# Side-chain replacements in an antibody Fv against a bacterial PIN domain protein

The surface covered by this antibody Fv, on a bacterial PIN domain-containing protein, combined an arginine-rich helical face, the C-terminal strand and a nearby acidic patch. All structures and changes in binding described here were computed, and none was checked by experiment.

Target sequence: MPGITFDAGGLIAVDRHERRITVLLARASETRARVTIPASVLAQAIRKPERQVRLARLIRQPTTDVIDLDRVDATHVGRLLAVSGTADIVDAHVVVCARRAHQRVVTSDPDDLLRLDPSLEVLVV

Starting Fv: VH: EVQLVESGGGLVQPGGSLRLSCAASGFTDEFSVMHWVRQAPGKGLEWVAYILPSSGITYYADSVKGRFTISADTSKNTAYLQMNSLRAEDTAVYYCARGHFLLLNKGIPYWGQGTLVTVSS VL: DIQMTQSPSSLSASVGDRVTITCRASQSVSSILAWYQQKPGKAPKLLIYSASRLQSGVPSRFSGSRSGTDFTLTISSLQPEDFATYYCQQSKNDPITFGQGTKVEIK

Co-folded model of the target and the binder:
């Protein structure tokens, strides 16, 4: 399967071992799909990392890329927020990462992401 | 072109059993999900069950849980609904429908024309 | 389970009328809401998905909108082929659930 980018709702589903995300991750593992996690999303999903073993396992996979919100991406995020008239930095970082990687975003609530980019491809879990 | 054809409906006495089939054709992917949705005469739509054939994951409405079993044969692109311990309130047109397990926001775009199940003494 | 409450349960209208049907979810479903049209003896037909997006092949006189947990289907100028029953449906949570339906009849 093609690679995927997670937003916070997607990672929370992983943490909770939810039905649909478990199927998706099993298939991603079978096909060695690339997984993108914006580091800003981790700030929303991690609270007690020693208890969140499923998140830790996902982050450690050799096919998982954790992408920092560096100066370049902060500039792209700022421009996206200005053009869209929105203010959610983390959602904008998700969109920037997914666009660059040409990946679908795994989300539980696509509205804010689609407001940032109506052409964004999503998997809704 | 996606097509869904139901079969197996008929008249059955209370407590009896029937097996419905839904033959699918056209493009599918590994996350295509098959639903059964029923409609009692003069009533609205009621979701019954789904199956993800690629993994065998199922989910049932409380009204049928323990009595109905959804299954699939991926080699035949066919889903089945085994209905046991039938009651008068199970009388309905049964539609099979196809959606996507990971595109919940896209609704259910493909429907069969339905098969009538009548449960009567 | 998420309950979907439609109103009205039926309405009478003339060709050319603007028709509005509402659907309320008992809790948030985001925009994971669809509208279906069903004619007697036929299967449901998907009209609107994601609360406001038009399915391919559906006439532009159909539109959908969301305000919180309230959803609206609008037919801007009713045509003879639009006399049918309409259902909303959420798929945010299992089990998926339908509204009870709204019958649109000839006045």
């Amino acid at each position: 399967m093609p690679g995927i980018t997670f937003d916070a709702g997607g990672l929370i589903a992983v943490d909770r071992h939810e039905r649909r995300i478990t199927v998706l991750l099993a298939r991603a593992s079978e096909t060695r799909a690339r997984v993108t996690i914006p580091a800003s999303v981790l700030a929303q999903a991690i609270r007690k990392p020693e208890r969140q073993v499923r998140l830790a396992r996902l982050i450690r996979q050799p096919t998982t890329d954790v992408i920092d919100l560096d100066r370049v991406d902060a500039t792209h995020v700022g421009r996206l927020l200005a053009v869209s008239g929105t203010a959610d930095i983390v959602d904008a970082h998700v969109v920037v990462c997914a666009r660059r990687a040409h990946q679908r975003v795994v989300t539980s609530d696509p509205d804010d992401l689609l407001r940032l980019d109506p052409s964004l491809e999503v998997l809704v879990v | 072109e996606v097509q869904l054809v139901e079969s197996g409906g008929g008249l059955v006495q209370p407590g009896g059993s029937l097996r419905l089939s839904c033959a699918a054709s056209g493009f599918t992917d590994e996350f295509s999900v098959m639903h059964w949705v029923r409609q009692a005469p003069g009533k609205g739509l009621e979701w019954v069950a789904y199956i993800l054939p690629s993994s065998g994951i199922t989910y049932y409405a409380d009204s049928v849980k323990g009595r109905f079993t959804i299954s699939a044969d991926t080699s035949k692109n066919t889903a089945y609904l085994q209905m046991n311990s039938l009651r008068a309130e199970d009388t309905a047109v049964y539609y099979c429908a196809r959606g996507h397990f990971l595109l919940l926001n896209k609704g259910i775009p493909y429907w069969g024309q339905g098969t009538l199940v009548t449960v009567s003494s | 389970d998420i309950q979907m409450t439609q109103s009205p349960s039926s309405l009478s209208a003339s060709v050319g009328d603007r028709v509005t049907i509402t659907c309320r979810a008992s809790q948030s479903v985001s925009s994971i809401l669809a509208w279906y049209q069903q004619k007697p003896g036929k299967a449901p037909k998907l009209l609107i998905y994601s609360a406001s997006r038009l399915q391919s092949g559906v006439p532009s006189r159909f539109s959908g909108s969301r305000s919180g947990t309230d959803f609206t289907l609008t037919i801007s100028s009713l045509q003879p082929e639009d006399f049918a029953t309409y259902y909303c449906q959420q798929s945010k949570n299992d089990p998926i659930t339908f509204g009870q339906g709204t019958k649109v009849e000839i006045k």

Numbering is sequential along each chain, with no antibody scheme applied. The heavy chain reached the target's helix at R19, R20, V23, L24 and R27 and its strand at L123 and V124, while the light chain met the target's D109 and D111. Each candidate was compared with the parent sequence, meaning the best design up to that point.

## 1. Heavy-chain F31H and Y59W

F31, in CDR-H1, lay against the target's V23 and R27, and Y59, in CDR-H2, against R19. The double variant was predicted to be a far worse binder than the parent sequence. No reliable pose emerged, and the blame could not be divided between the replacements.

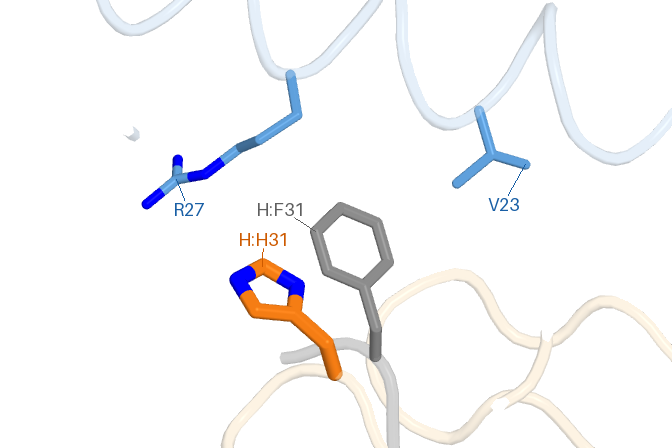
Heavy-chain F31H laid onto the parent's pose near V23 and R27, with the old side chain gray, the new one orange and target residues blue. The close-ups each come from a single predicted structure, whose polar contacts are dashed; the description keeps to bonds found in a majority of the models.

## 2. Heavy-chain Y50F and F101M

Y50, in CDR-H2, hydrogen-bonded to the target's R19 and R20. F101, in CDR-H3, rested against R19, R20 and V23, with a backbone hydrogen bond to R20.

This candidate showed greatly reduced predicted binding. F50, lacking the hydroxyl, only grazed R20, while M101 kept the R20 and V23 contacts but lost R19. CDR-H3 also gave up contacts with the target's L123 and V125. Either replacement could have been responsible.

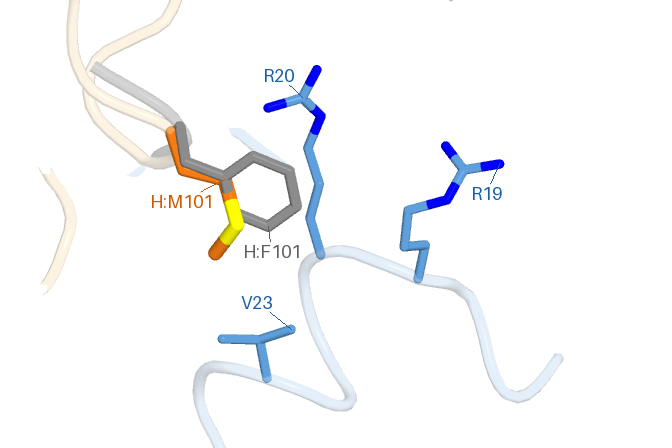
Heavy-chain F101M beside target R19, R20 and V23.

## 3. Heavy-chain Y50I

Here only Y50, the partner of target R19 and R20, was replaced. Under Y50I, modelled binding was far worse. Isoleucine made no lasting contact, and heavy-chain I57, F101 and L102 each lost a contact with one of those arginines. A short, nonpolar side chain probably could not reach them.

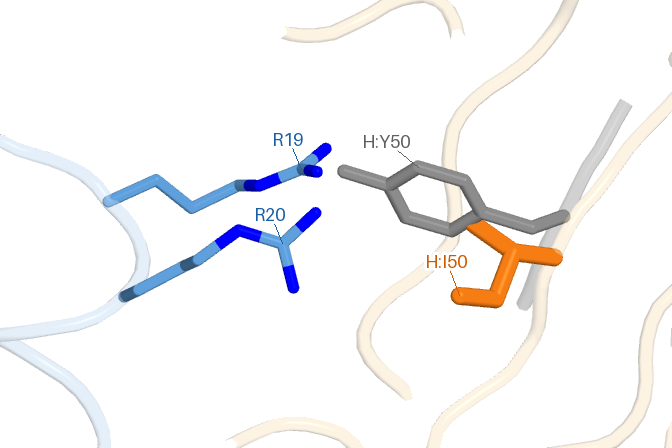
Heavy-chain Y50I with target R19 and R20.

## 4. Heavy-chain L52F

L52, in CDR-H2, only brushed the target's V23. With L52F, the binder's predicted hold became much looser. The complex had no dependable pose, so crowding by the larger ring was only a guess.

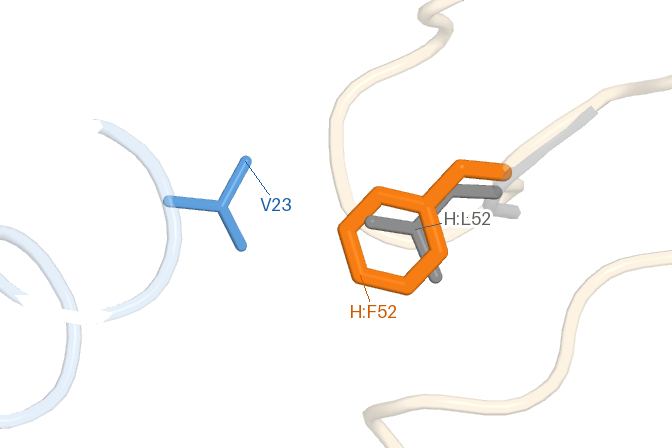
Heavy-chain L52F near target V23.

## 5. Heavy-chain Y50K and light-chain S31K

Y50 hydrogen-bonded to the target's R19 and R20, and S31, in CDR-L1, to its D111. Predicted affinity for the double lysine variant went down sharply. No pose could be trusted, and the effect of each lysine remained unknown.

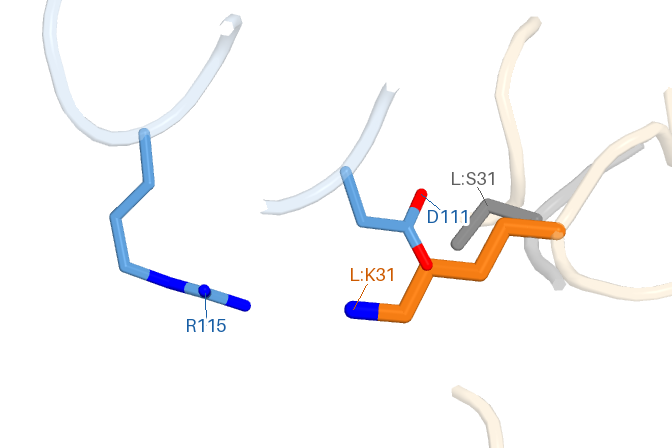
Light-chain S31K with target D111 and R115.

## 6. Heavy-chain F31I

This replacement put isoleucine where the ring met target V23 and R27. When F31I was applied, computed binding fell steeply, again without a settled pose. Isoleucine is also hydrophobic, so the ring's size or flat shape probably mattered.

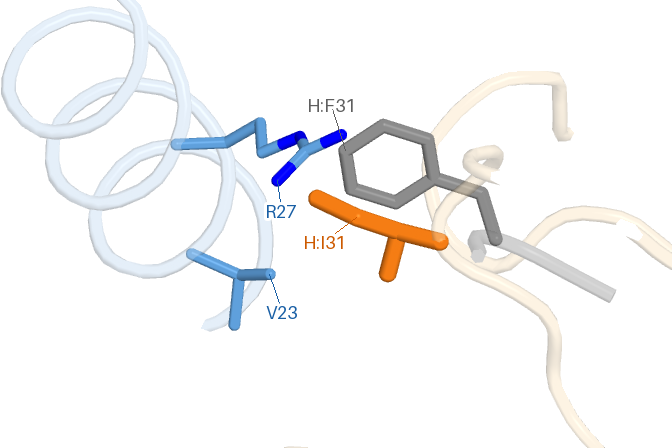
Heavy-chain F31I beside target V23 and R27.

## 7. Heavy-chain Y50R

Arginine replaced the tyrosine bonded to target R19 and R20. The variant was predicted to be about as good a binder as the parent sequence, which was retained.

R50 sat near the like charge of R20, and heavy-chain Y59, F101 and L102 lost arginine contacts, while light-chain I32 gained one with target P110. These contacts did not explain the tolerance, since the far weaker Y50I had gained P110 too.

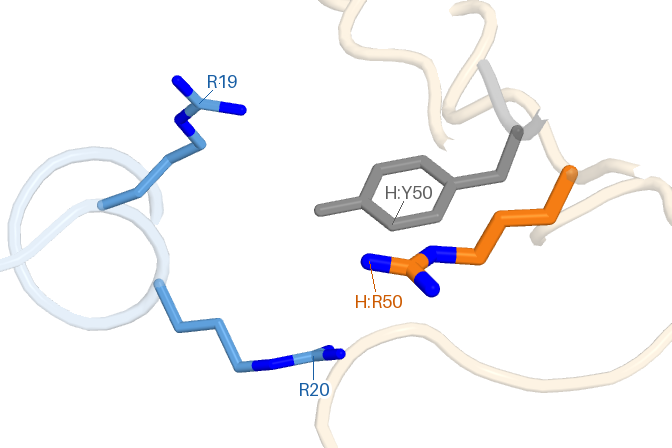
Heavy-chain Y50R with target R19 and R20.

## 8. Heavy-chain I57V

I57, in CDR-H2, leaned on the target's R19. The I57V variant showed improved predicted binding and became the parent sequence. Valine still touched R19, although heavy-chain F101 no longer did. Removing one carbon may have eased the fit, but no new contact accounted for the gain.

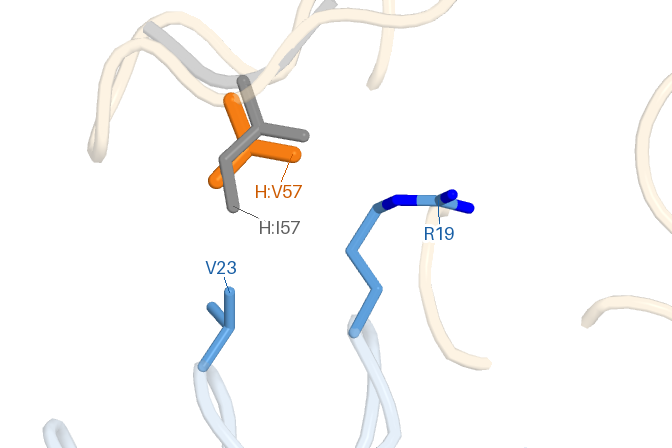
Heavy-chain I57V near target R19 and V23.

## 9. Light-chain I96Y

I96, in CDR-L3, had no consistent contact with the target. Under I96Y, modelled binding was better, and the replacement was carried forward with I57V. Tyrosine hydrogen-bonded to target R20, so its extra reach and hydroxyl likely put an idle position to use.

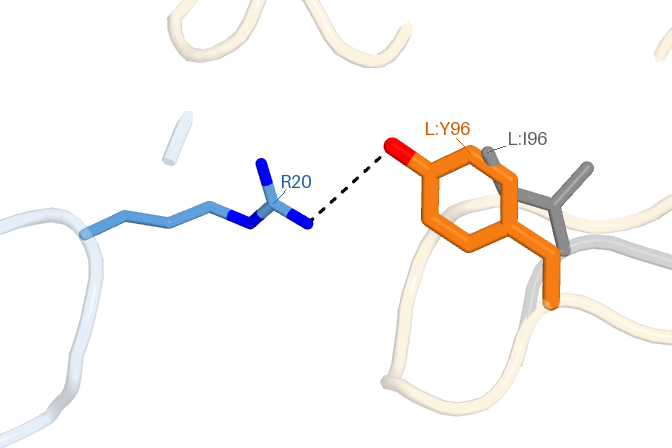
Light-chain I96Y with target R20.

## 10. Heavy-chain F101V

F101 now lay against target R20 and V23, its backbone still bonded to R20. With F101V, the predicted hold was far looser, and no convincing pose was found. Valine was probably too small to cover this part of the helix.

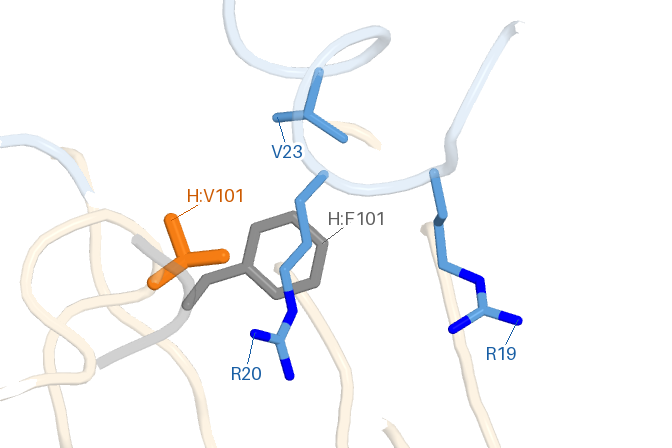
Heavy-chain F101V beside target R19, R20 and V23.

## 11. Heavy-chain L102I

L102, in CDR-H3, touched target R20 and L24 and formed a backbone-to-backbone hydrogen bond with V124. Predicted affinity for L102I went down a long way. Isoleucine touched R20 and L123 but lost both L24 and the V124 bond. Branching next to the backbone may have disturbed the loop's pairing with the target strand.

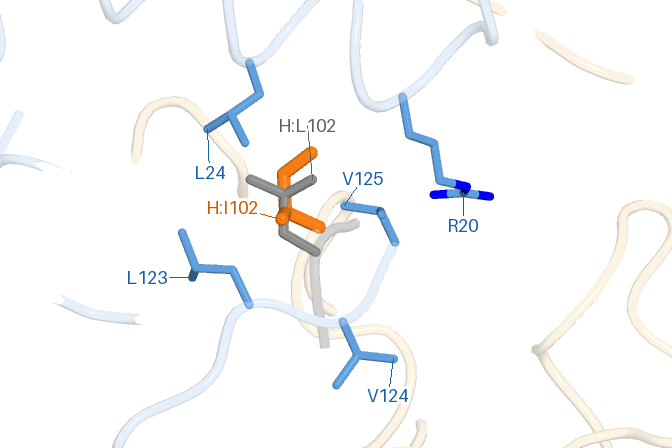
Heavy-chain L102I among target R20, L24, L123, V124 and V125.

## 12. Heavy-chain Y59E

Y59 rested against the target's R19. When Y59E was applied, computed binding went down. E59 formed a salt bridge with R19, and the backbone of heavy-chain T58 gained a hydrogen bond to it, but light-chain D94 lost its own R19 bridge. The replacement apparently traded one ion pair for another while giving up the ring's packing.

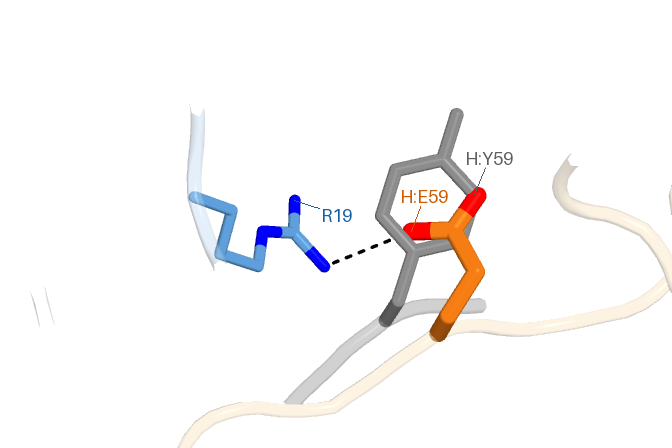
Heavy-chain Y59E with target R19.

## 13. Light-chain K92A

K92, in CDR-L3, made only glancing contact with target S108 and V125 in this parent sequence. The K92A variant was predicted to be a worse binder. Alanine had no persistent contact, suggesting that lysine's length or charge had helped, perhaps because V125 carries the terminal carboxylate.

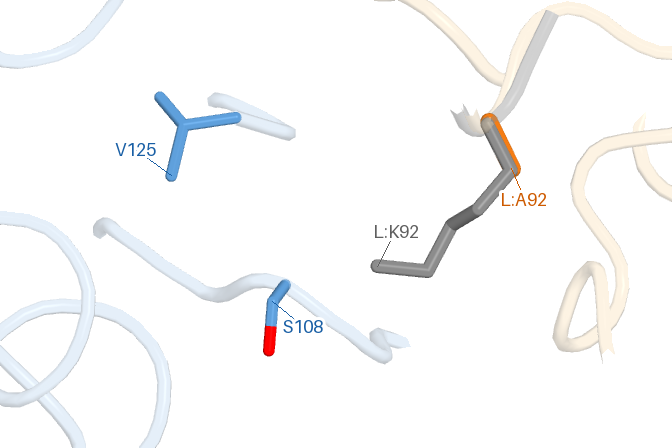
Light-chain K92A near target S108 and V125.

## 14. Heavy-chain Y50W

Y50 hydrogen-bonded to target R19 and R20 and now also lay against R20. The Y50W variant showed reduced predicted binding. Tryptophan touched both arginines without hydrogen-bonding to them, and heavy-chain L102 lost R20. Aromatic packing alone seemed an incomplete substitute for tyrosine's contacts.

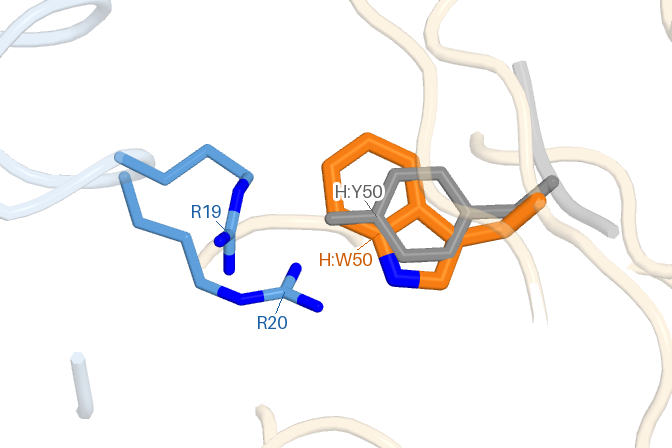
Heavy-chain Y50W with target R19 and R20.

## 15. Heavy-chain L102F

Phenylalanine replaced the leucine that touched target R20 and L24 and paired with V124. Under L102F, modelled binding was essentially unaffected, and leucine stayed.

F102 kept those contacts and added V23, L123 and V125, but heavy-chain Y50 lost its packing against R20 and L104 lost V125. Gains and losses may have cancelled. Unlike isoleucine, phenylalanine preserved the backbone bond, consistent with that bond mattering.

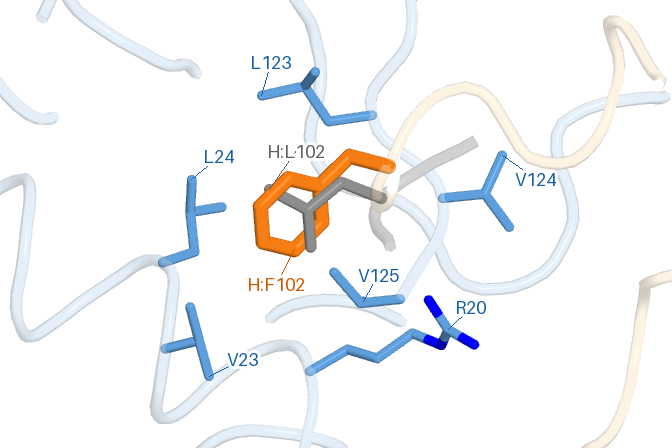
Heavy-chain L102F among target R20, V23, L24, L123, V124 and V125.

## 16. Heavy-chain L52F

L52 still only skimmed target V23, and L52F was tried again, now alongside heavy-chain I57V and light-chain I96Y. The predicted hold was once more much looser. This time the ring was seen pressing against V23. That contact did not explain the loss, though the extra bulk may have strained its surroundings.

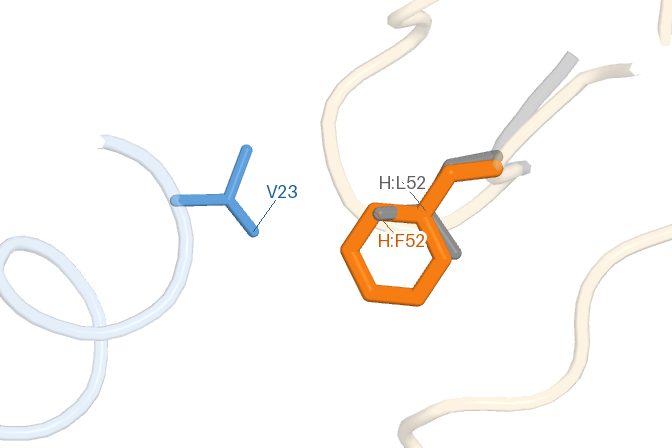
Heavy-chain L52F next to target V23.

## 17. Heavy-chain L103R and light-chain K92R

L103, in CDR-H3, lay against target L123, while K92 grazed S108 and V125. Predicted affinity for this candidate went up, and both replacements were kept.

R92 hydrogen-bonded to the backbone of S108 and V125, and light-chain S30 gained packing against target D109. R103 lost L123 and sat near the like charge of target R104. The contacts made R92 the more plausible contributor, but neither replacement was tested alone.

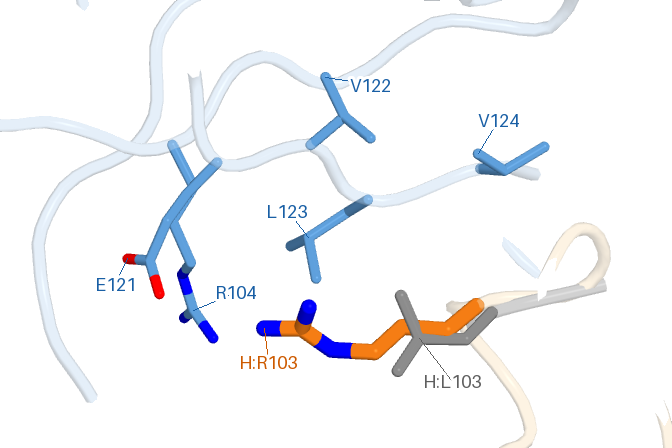
Heavy-chain L103R near target R104, E121, V122, L123 and V124.

## The best design and what the target wants

The best design carried heavy-chain I57V and L103R with light-chain K92R and I96Y. It had a confidently modelled interface and was predicted to bind far better than the starting Fv.

Final Fv: VH: EVQLVESGGGLVQPGGSLRLSCAASGFTDEFSVMHWVRQAPGKGLEWVAYILPSSGVTYYADSVKGRFTISADTSKNTAYLQMNSLRAEDTAVYYCARGHFLRLNKGIPYWGQGTLVTVSS VL: DIQMTQSPSSLSASVGDRVTITCRASQSVSSILAWYQQKPGKAPKLLIYSASRLQSGVPSRFSGSRSGTDFTLTISSLQPEDFATYYCQQSRNDPYTFGQGTKVEIK

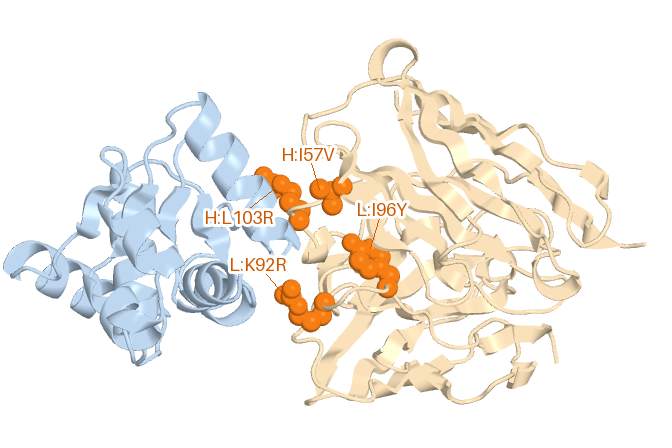
The final complex, with the target pale blue, the binder pale orange and side chains that differ from the start as orange spheres.

Around the target's R19 and R20, the predictions favored tyrosines at heavy-chain 50 and 59 and light-chain 96, plus a small valine at heavy-chain 57. Arginine was also tolerated at heavy-chain 50, for unclear reasons. Along the helix at V23 and R27, they favored phenylalanine at heavy-chain 101 and 31.

At the C-terminal strand, they favored leucine or phenylalanine at heavy-chain 102, with its backbone bond to V124 intact, and a long basic side chain at light-chain 92. Heavy-chain E30 and light-chain R66 and D94 supplied salt bridges in the final model but were never varied.

The predictions argued against isoleucine at heavy-chain 31, 50 or 102, valine at 101, tryptophan at 50 and phenylalanine at 52, and against alanine at light-chain 92. They also disfavored glutamate at heavy-chain 59, where the new salt bridge came at the expense of an existing one.